Designing a nanobody against a CdiI immunity protein domain

The target is a bacterial CdiI immunity protein domain-containing protein.

Target sequence: MVLEDLIEMLESTDSNTVVKNGFNHPHSYRGFYRDLAFEPARNVRVEDMLADARSALGETFEGWKGGDYTMGRYTECWLSIEGESSGEILGRLLVTYMLGDVA

Starting nanobody, numbered sequentially along its chain: EVQLAESGGGLVEPGGSLRLSCAASGRDFKILFMGWGRQAPGKQRELVATIFLHGSITYVDSVKGRFTISRDNAKNTVYLQMNSLKPEDTAVYYCNAFAVVGGEPGTPSWGQGTQVTVSS

Here is the predicted structure of the unmutated complex.
């Protein structure tokens, strides 16, 4: 999911909504340093996820093995897992939530 | 409120192809994403593919390389090209969308479903 789509989706959702399986803490993605990753977080508000997503737009992050990577509107976003070099595509998780498929 | 109209389901042999279509209609709406879910007998509905307003695309791992989602923005229509179909792709396929209507928070919509059967 590109960062522009992530931000717009969160902007279109009730800011007080609590997401059971959400995210926080943007950083450079270990699987591809030019991409953006977020840490998994439980019971986070849309308002807080949106703030973290917005803070990443135009921001420069240090990659895991060094180097500087600036995040843009079309930067791909991932959900990171600690100790892994790869993460889950954030878009699949968010779509599941936005469609109300929470059973 | 957004209405979704699906078409293109049917019966095909293993290795065959189908193309599903879904058109969105309504008044004063903006679609943030459209896509497809499917539900096989005795299973929970799963997301298959999604295309977002700014070009993001997602697939479930079991269809990567075989299914392709695309859209026609002028017609508010999404397509699912399903190639190399397997018996395990047999399901009711549902179109979905997430849309903002009249400046309200976005809401989900689901279509009525179209049956896809992959069988000898």
């Amino acid at each position: 999911m590109v960062l522009e789509d992530l931000i717009e989706m969160l902007e279109s959702t009730d800011s007080n909504t609590v997401v059971k399986n959400g995210f926080n803490h943007p950083h450079s993605y270990r699987g591809f340093y030019r991409d953006l990753a977020f840490e998994p977080a439980r019971n986070v508000r849309v308002e807080d996820m949106l703030a973290d997503a917005r803070s990443a737009l135009g921001e420069t992050f240090e990659g895991w093995k060094g180097g500087d990577y600036t995040m843009g509107r079309y930067t791909e976003c991932w959900l990171s897992i600690e100790g892994e070099s790869s993460g889950e595509i954030l878009g699949r998780l968010l779509v599941t939530y936005m469609l109300g498929d929470v059973a | 409120e957004v209405q979704l109209a699906e078409s293109g389901g049917g019966l095909v042999e293993p290795g065959g192809s189908l193309r599903l279509s879904c058109a969105a209609s309504g008044r004063d709406f903006k679609i943030l994403f459209m896509g497809w879910g499917r539900q096989a007998p005795g299973k929970q509905r799963e997301l298959v593919a999604t295309i977002f307003l700014h070009g993001s695309i997602t697939y479930v791992d079991s269809v990567k390389g075989r299914f392709t989602i695309s859209r026609d923005n002028a017609k508010n229509t999404v397509y699912l090209q399903m190639n190399s179909l397997k018996p395990e792709d047999t399901a009711v396929y549902y179109c979905n969308a997430f849309a903002v209507v009249g400046g309200e928070p976005g809401t989900p919509s689901w279509g009525q479903g179209t049956q896809v059967t992959v069988s000898s």

All structures and binding outcomes here are computed predictions, not measurements.

The binder's F98, in CDR3, rests against target M9 and M98. Would you keep the F98T variant or drop it? Drop it; predicted binding suffers. Threonine only grazes target M98 and L99, and binder L32 shifts from target M9 to S12. The small polar side chain probably cannot cover the methionines as the ring does.

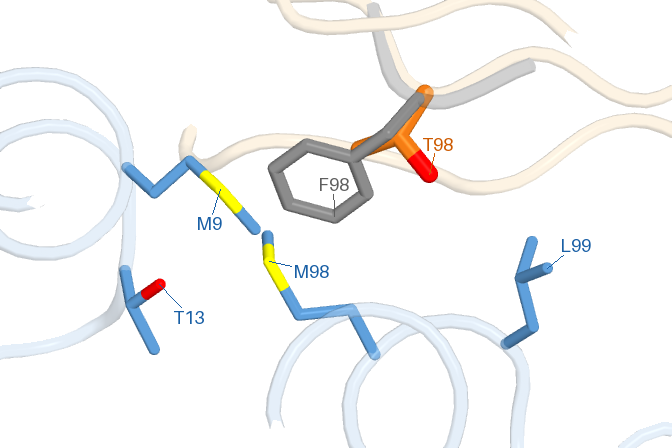
F98T beside target M9, T13, M98 and L99, with the old side chain gray, the new one orange and target residues blue. Each close-up shows one of several predicted models, with close polar atoms joined by dashes; the text counts only contacts that most of the models share.

In the binder, F33 of CDR1 meets target M9, V95, M98 and L99, T58 of CDR2 meets target G91 and R92, and P105 of CDR3 brushes target S12. How would you tag F33M/T58N/P105S: better, worse or tie? Far worse in the prediction, with no reliable bound arrangement. Losing a ring amid hydrophobic partners is a plausible cause, but the substitutions cannot be judged separately.

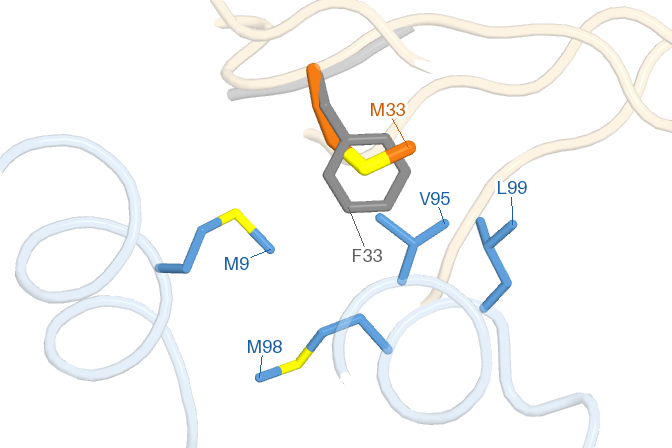
F33M, overlaid on the earlier pose, with target M9, V95, M98 and L99.

The binder's S56, in CDR2, touches target M1 and hydrogen-bonds to target D5 and the V2 backbone. Is there any binding penalty from S56D? Yes, a penalty is predicted. Aspartate bonds to the backbone of target M1 and V2, but gives up the bonds to D5 and lies near target E76. A negative charge seems poorly suited to these acidic neighbors.

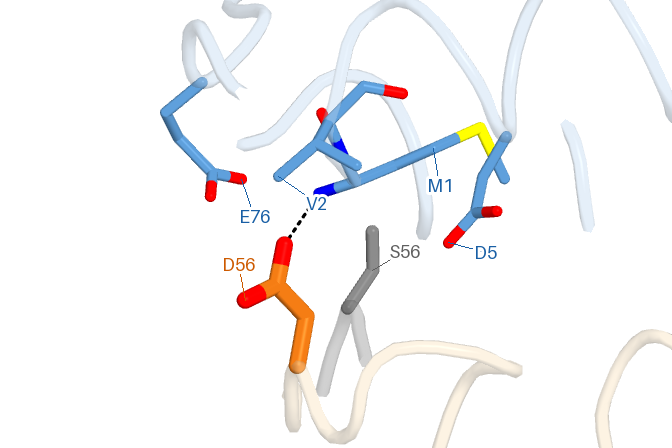
S56D with target M1, V2, D5 and E76.

F33G/S56N/N96S alters the binder's ring over target M9 and V95, its serine bonded to target D5, and a CDR3 asparagine against target L99. Does this weaken or strengthen the grip? It greatly weakens the modelled grip, leaving no trustworthy pose. Glycine offers no side chain to the hydrophobic patch, which may matter, although the other substitutions could share the blame.

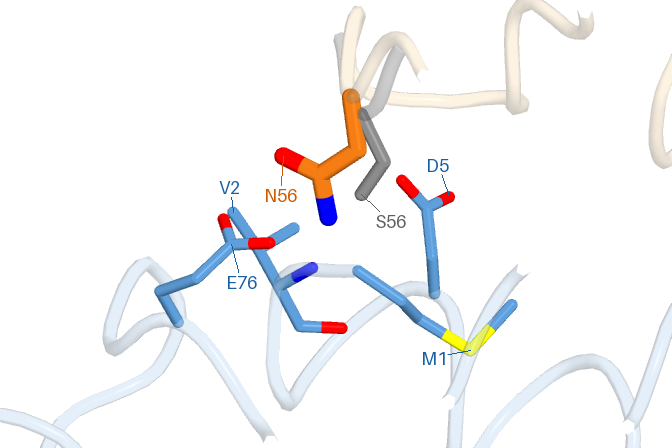
S56N, overlaid on the earlier pose, with target M1, V2, D5 and E76.

The binder's F52, in CDR2, covers target M1, D5, M9 and V95, while its S56 bonds to target D5 and its N96 meets target L99. Is F52S/S56T/N96R deleterious to binding? Yes, severely so by prediction, and the binder cannot be placed with confidence. Removing an aromatic ring and putting a charge beside a leucine could both be costly, but neither is tested alone.

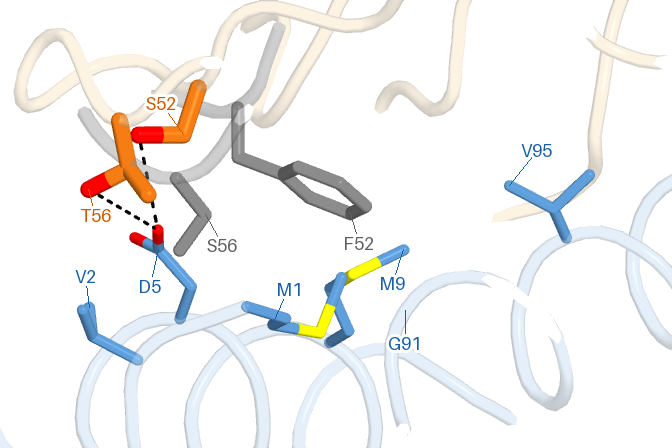
F52S and S56T with target M1, V2, D5, M9, G91 and V95.

S56Y puts a large aromatic residue where the binder's serine bonds to target V2 and D5. Would you keep this variant or drop it? Drop it; computed binding declines. Tyrosine reaches target M1, E76 and I89, hydrogen-bonding to E76 and the M1 backbone, but the bonds to V2 and D5 disappear. The new contacts apparently do not repay that loss.

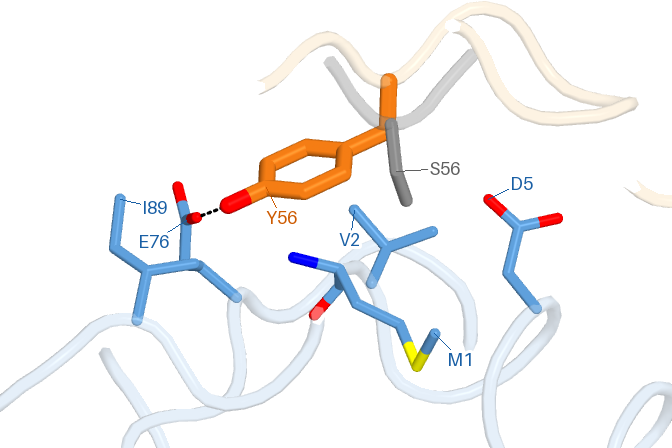
S56Y with target M1, V2, D5, E76 and I89.

The binder's G106, in CDR3, shares a backbone-to-backbone hydrogen bond with target S12. Is G106S better, worse or a tie? It is predicted to be worse. Serine makes no lasting contact with the target, though neighboring binder P105 settles against S12. The loop may shift enough to break a useful backbone bond.

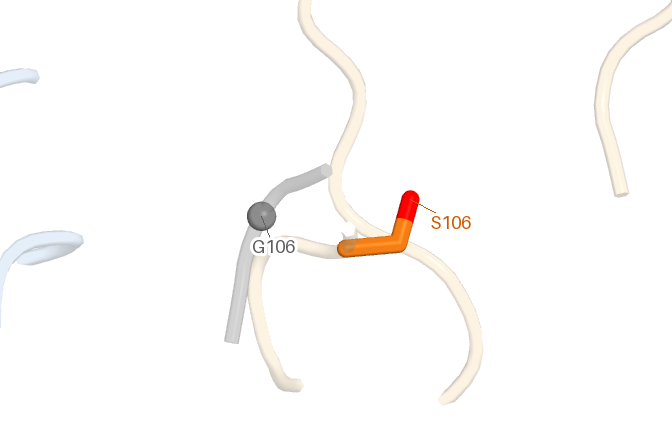
G106S, with the old binder overlaid on the new pose and no target residue near enough to draw.

The binder's H54, in CDR2, lies against target E4 and D5, bonds to D5 through its backbone, and also hydrogen-bonds to target E8. Is there any binding penalty from H54Y? None is predicted, and no bonus either, so histidine stays. Tyrosine keeps the backbone bond and exchanges the E8 hydrogen bond for packing against target E8 and Y74. The trade appears roughly even.

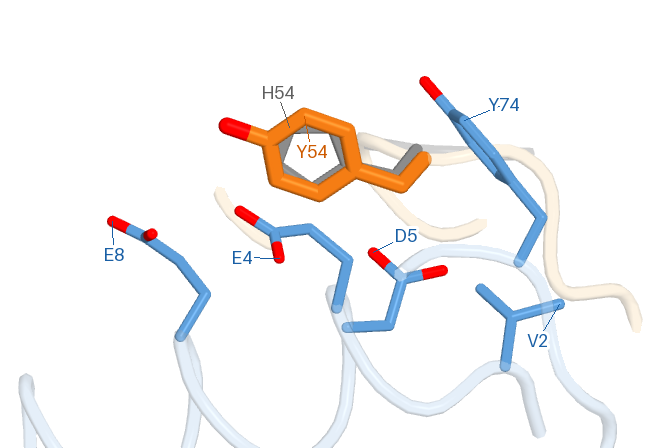
H54Y with target V2, E4, D5, E8 and Y74.

The binder's V100, in CDR3, only skims target S12. Does V100T weaken or strengthen the grip? It strengthens the predicted grip, and this variant replaces the starting design as the running best. Threonine still only skims S12, while binder L32 gains contact with that residue. A hydroxyl may suit this polar edge, but the contacts do not clearly explain the gain.

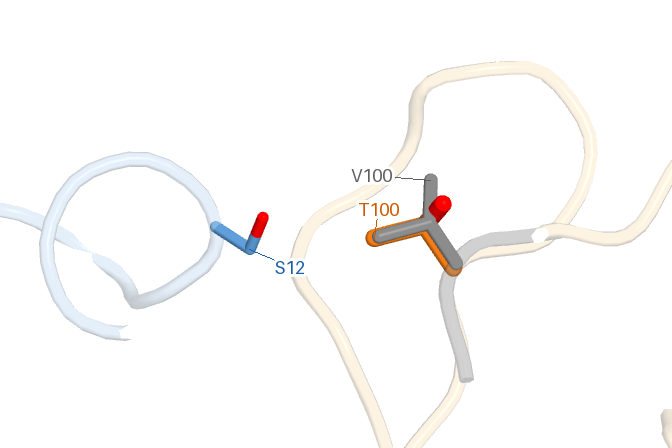
V100T beside target S12.

With V100T carried forward, binder F33 still sits against target M9, V95, M98 and L99. Is F33L deleterious to binding? Yes, it is predicted to be. Leucine retains M9, V95 and L99 but misses M98, and binder L53 loses a backbone bond to target D5. Being hydrophobic seems insufficient here without the breadth of the ring.

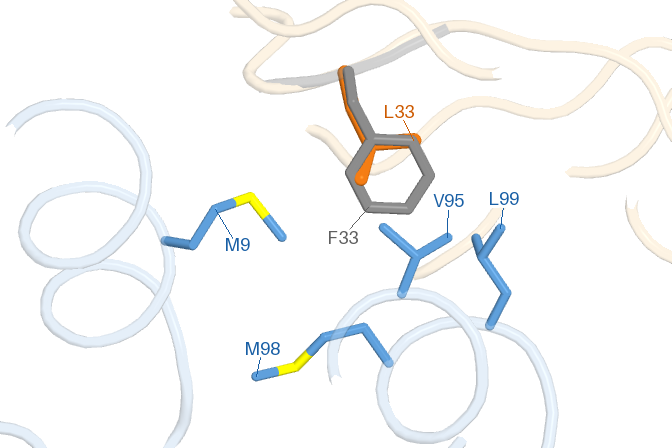
F33L with target M9, V95, M98 and L99.

F33Y adds a hydroxyl to the binder's ring on that same hydrophobic patch. Would you keep this variant or drop it? Drop it; modelled binding suffers. Tyrosine contacts target M9 and V95 but no longer M98 or L99. Its polar tip probably fits poorly and displaces the ring, so aromatic character alone does not seem enough either.

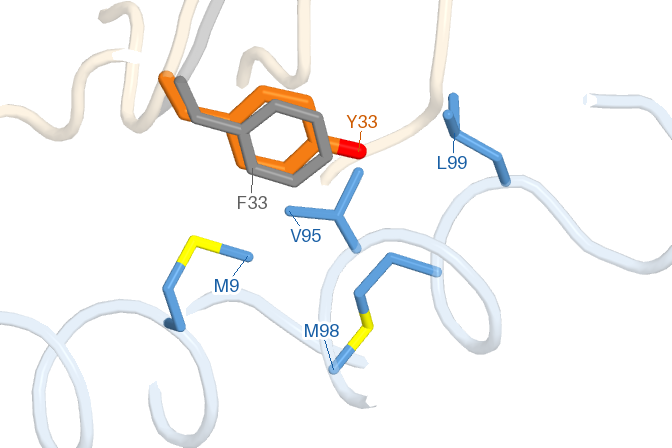
F33Y with target M9, V95, M98 and L99.

Binder F33 and F52 both lean on target M9 and V95, and binder G55, in CDR2, lightly touches target D5. How would you tag F33V/F52K/G55N: better, worse or tie? Far worse by prediction, with no dependable pose to inspect. Removing both rings probably strips much of the hydrophobic center, though the asparagine's part is unknown.

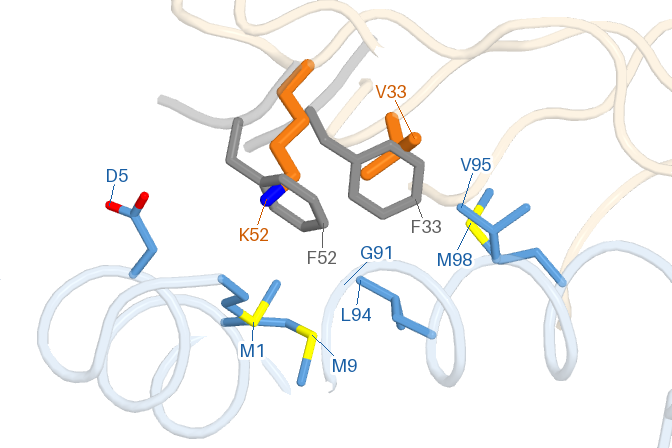
F52K and F33V with target M1, D5, M9, G91, L94, V95 and M98.

The binder's S56 bonds to target V2 and D5, its Y59 in CDR2 grazes target R92, and its N96 meets target L99. Is there any binding penalty from S56K/Y59L/N96S? Yes, a large predicted one. Lysine forms a salt bridge with target E76 but abandons the serine's hydrogen bonds, while binder L59 and S96 keep their predecessors' contacts. Binder F52 and L53 also lose contacts with target D5, although H54 gains a bond to it. Disruption around D5 is a reasonable suspect, without being isolated.

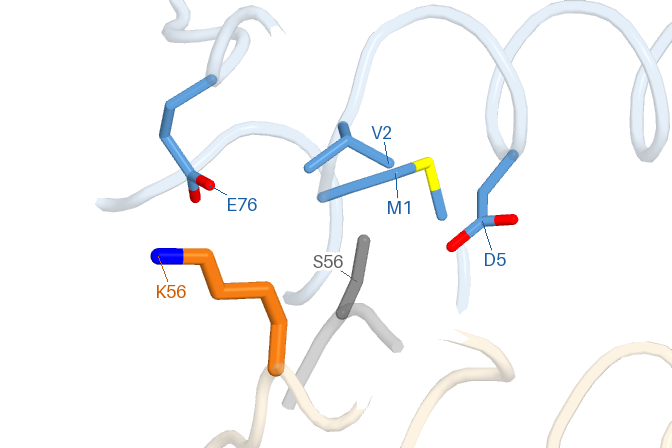
S56K with target M1, V2, D5 and E76.

Binder F98 spans target M9 and M98 in the running best. Does F98L weaken or strengthen the grip? It sharply weakens the computed grip. Leucine holds only M98, and the backbone bond from binder L53 to target D5 is lost. Together with F98T, this suggests that the position needs a side chain broad enough to bridge both methionines.

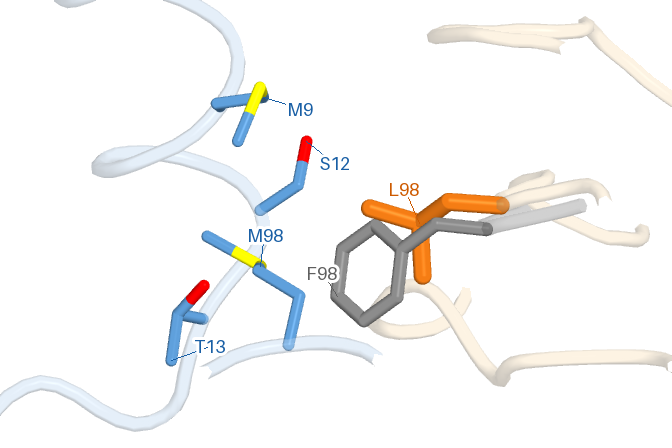
F98L with target M9, S12, T13 and M98.

F33A/I57L/F98L replaces the binder rings that share target M9 and M98, along with a CDR2 isoleucine that has no stable target contact. Is it deleterious to binding? Yes, strongly so in the prediction. Neither binder A33 nor L57 engages the target steadily, and L98 reaches only target M9. F98L is already very costly alone, so it could account for the result, though emptying position 33 is unlikely to help.

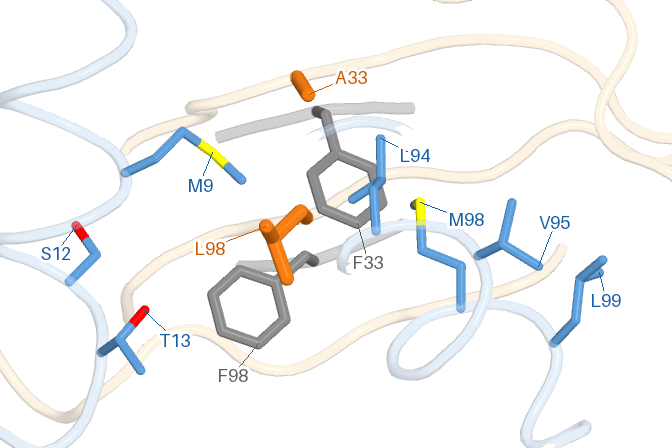
F98L and F33A with target M9, S12, T13, L94, V95, M98 and L99.

The binder's L32, in CDR1, contacts target E8, M9 and S12, its T58 contacts target G91 and R92, and its P105 brushes target S12 and D14. Would you keep L32I/T58L/P105L or drop it? Keep it; predicted binding improves, and these substitutions join V100T in the running best. Binder I32 retains target E8 and M9, L58 retains G91, and L105 now lies against target T13 and D14. Leucine's longer reach along that target loop may help, but no single substitution can be credited.

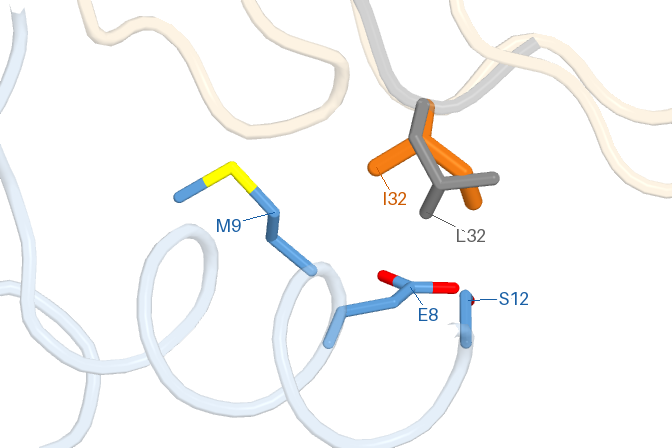
L32I with target E8, M9 and S12.

In this new running best, binder G106 still bonds to the backbone of target S12. Is G106A better, worse or a tie? It is a predicted tie, so the running best is unchanged. Alanine preserves the bond, and both it and binder I32 gain packing against S12. A methyl group seems to fit where serine, in an earlier background, lost the bond, yet the added contact brings no clear benefit.

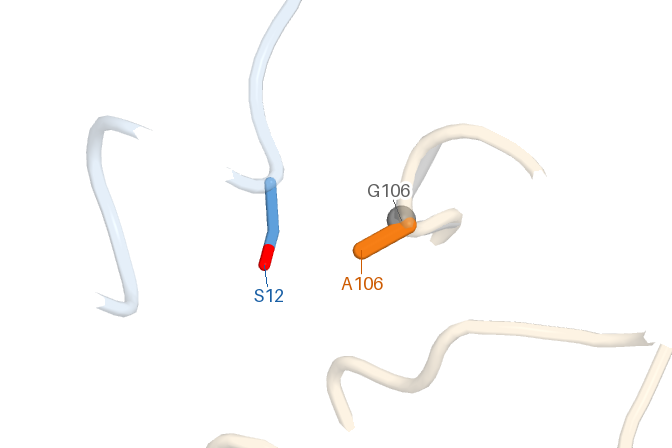
G106A beside target S12.

The binder's L53, in CDR2, only grazes target D5 and E8, its G106 bonds to target S12, and its T107, in CDR3, has no persistent target contact. Is there any binding penalty from L53R/G106A/T107E? None; the prediction is a bonus, and this becomes the running best. Binder R53 forms a salt bridge with target E8 as binder K30 loses its own. Binder A106 keeps the backbone bond and, with I32, touches target S12, while E107 remains unengaged. Farther away, framework R45 gains hydrogen bonds to the backbone of target D101 and A103. Since G106A alone is neutral, arginine beside the acidic helix is an appealing explanation, but T107E or the combination may contribute.

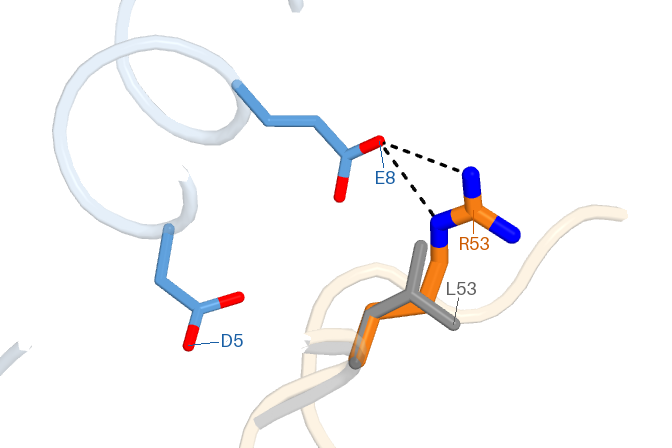
L53R with target D5 and E8.

The best design overall carries L32I/L53R/T58L/V100T/P105L/G106A/T107E. It is predicted to bind far better than the starting nanobody, with a confidently modelled interface.

Final sequence: EVQLAESGGGLVEPGGSLRLSCAASGRDFKIIFMGWGRQAPGKQRELVATIFRHGSILYVDSVKGRFTISRDNAKNTVYLQMNSLKPEDTAVYYCNAFATVGGELAEPSWGQGTQVTVSS

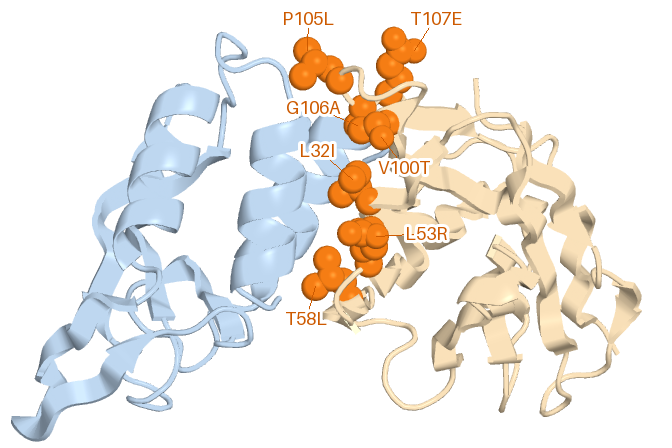
The whole final complex, with the target pale blue, the binder pale orange and side chains that differ from the start as orange spheres.

The predictions favor a binder that covers the hydrophobic helical surface of target M9, V95, M98 and L99 with phenylalanines. The evidence is clearest at binder positions 33 and 98, where even leucine falls short. Binder F52 also looks central, although it is only replaced alongside other residues. Binder L47, T50, N96, P108 and W110 complete the cover over target V95 and L99.

Along the acidic helix bearing target E4, D5 and E8, the predictions favor a small, neutral hydrogen-bonding serine at binder position 56, and accept histidine or tyrosine at 54. At binder position 106, glycine or alanine preserves the backbone bond to target S12. The gains come around the hydrophobic center: threonine at binder position 100 helps alone, while isoleucine at 32, leucines at 58 and 105, and arginine at 53 are supported only as parts of combinations. The changes to avoid, by these predictions, are shrinking the central rings, adding a hydroxyl to binder F33, putting charge or bulk at position 56, and disturbing the hydrogen bonds to target D5 and S12.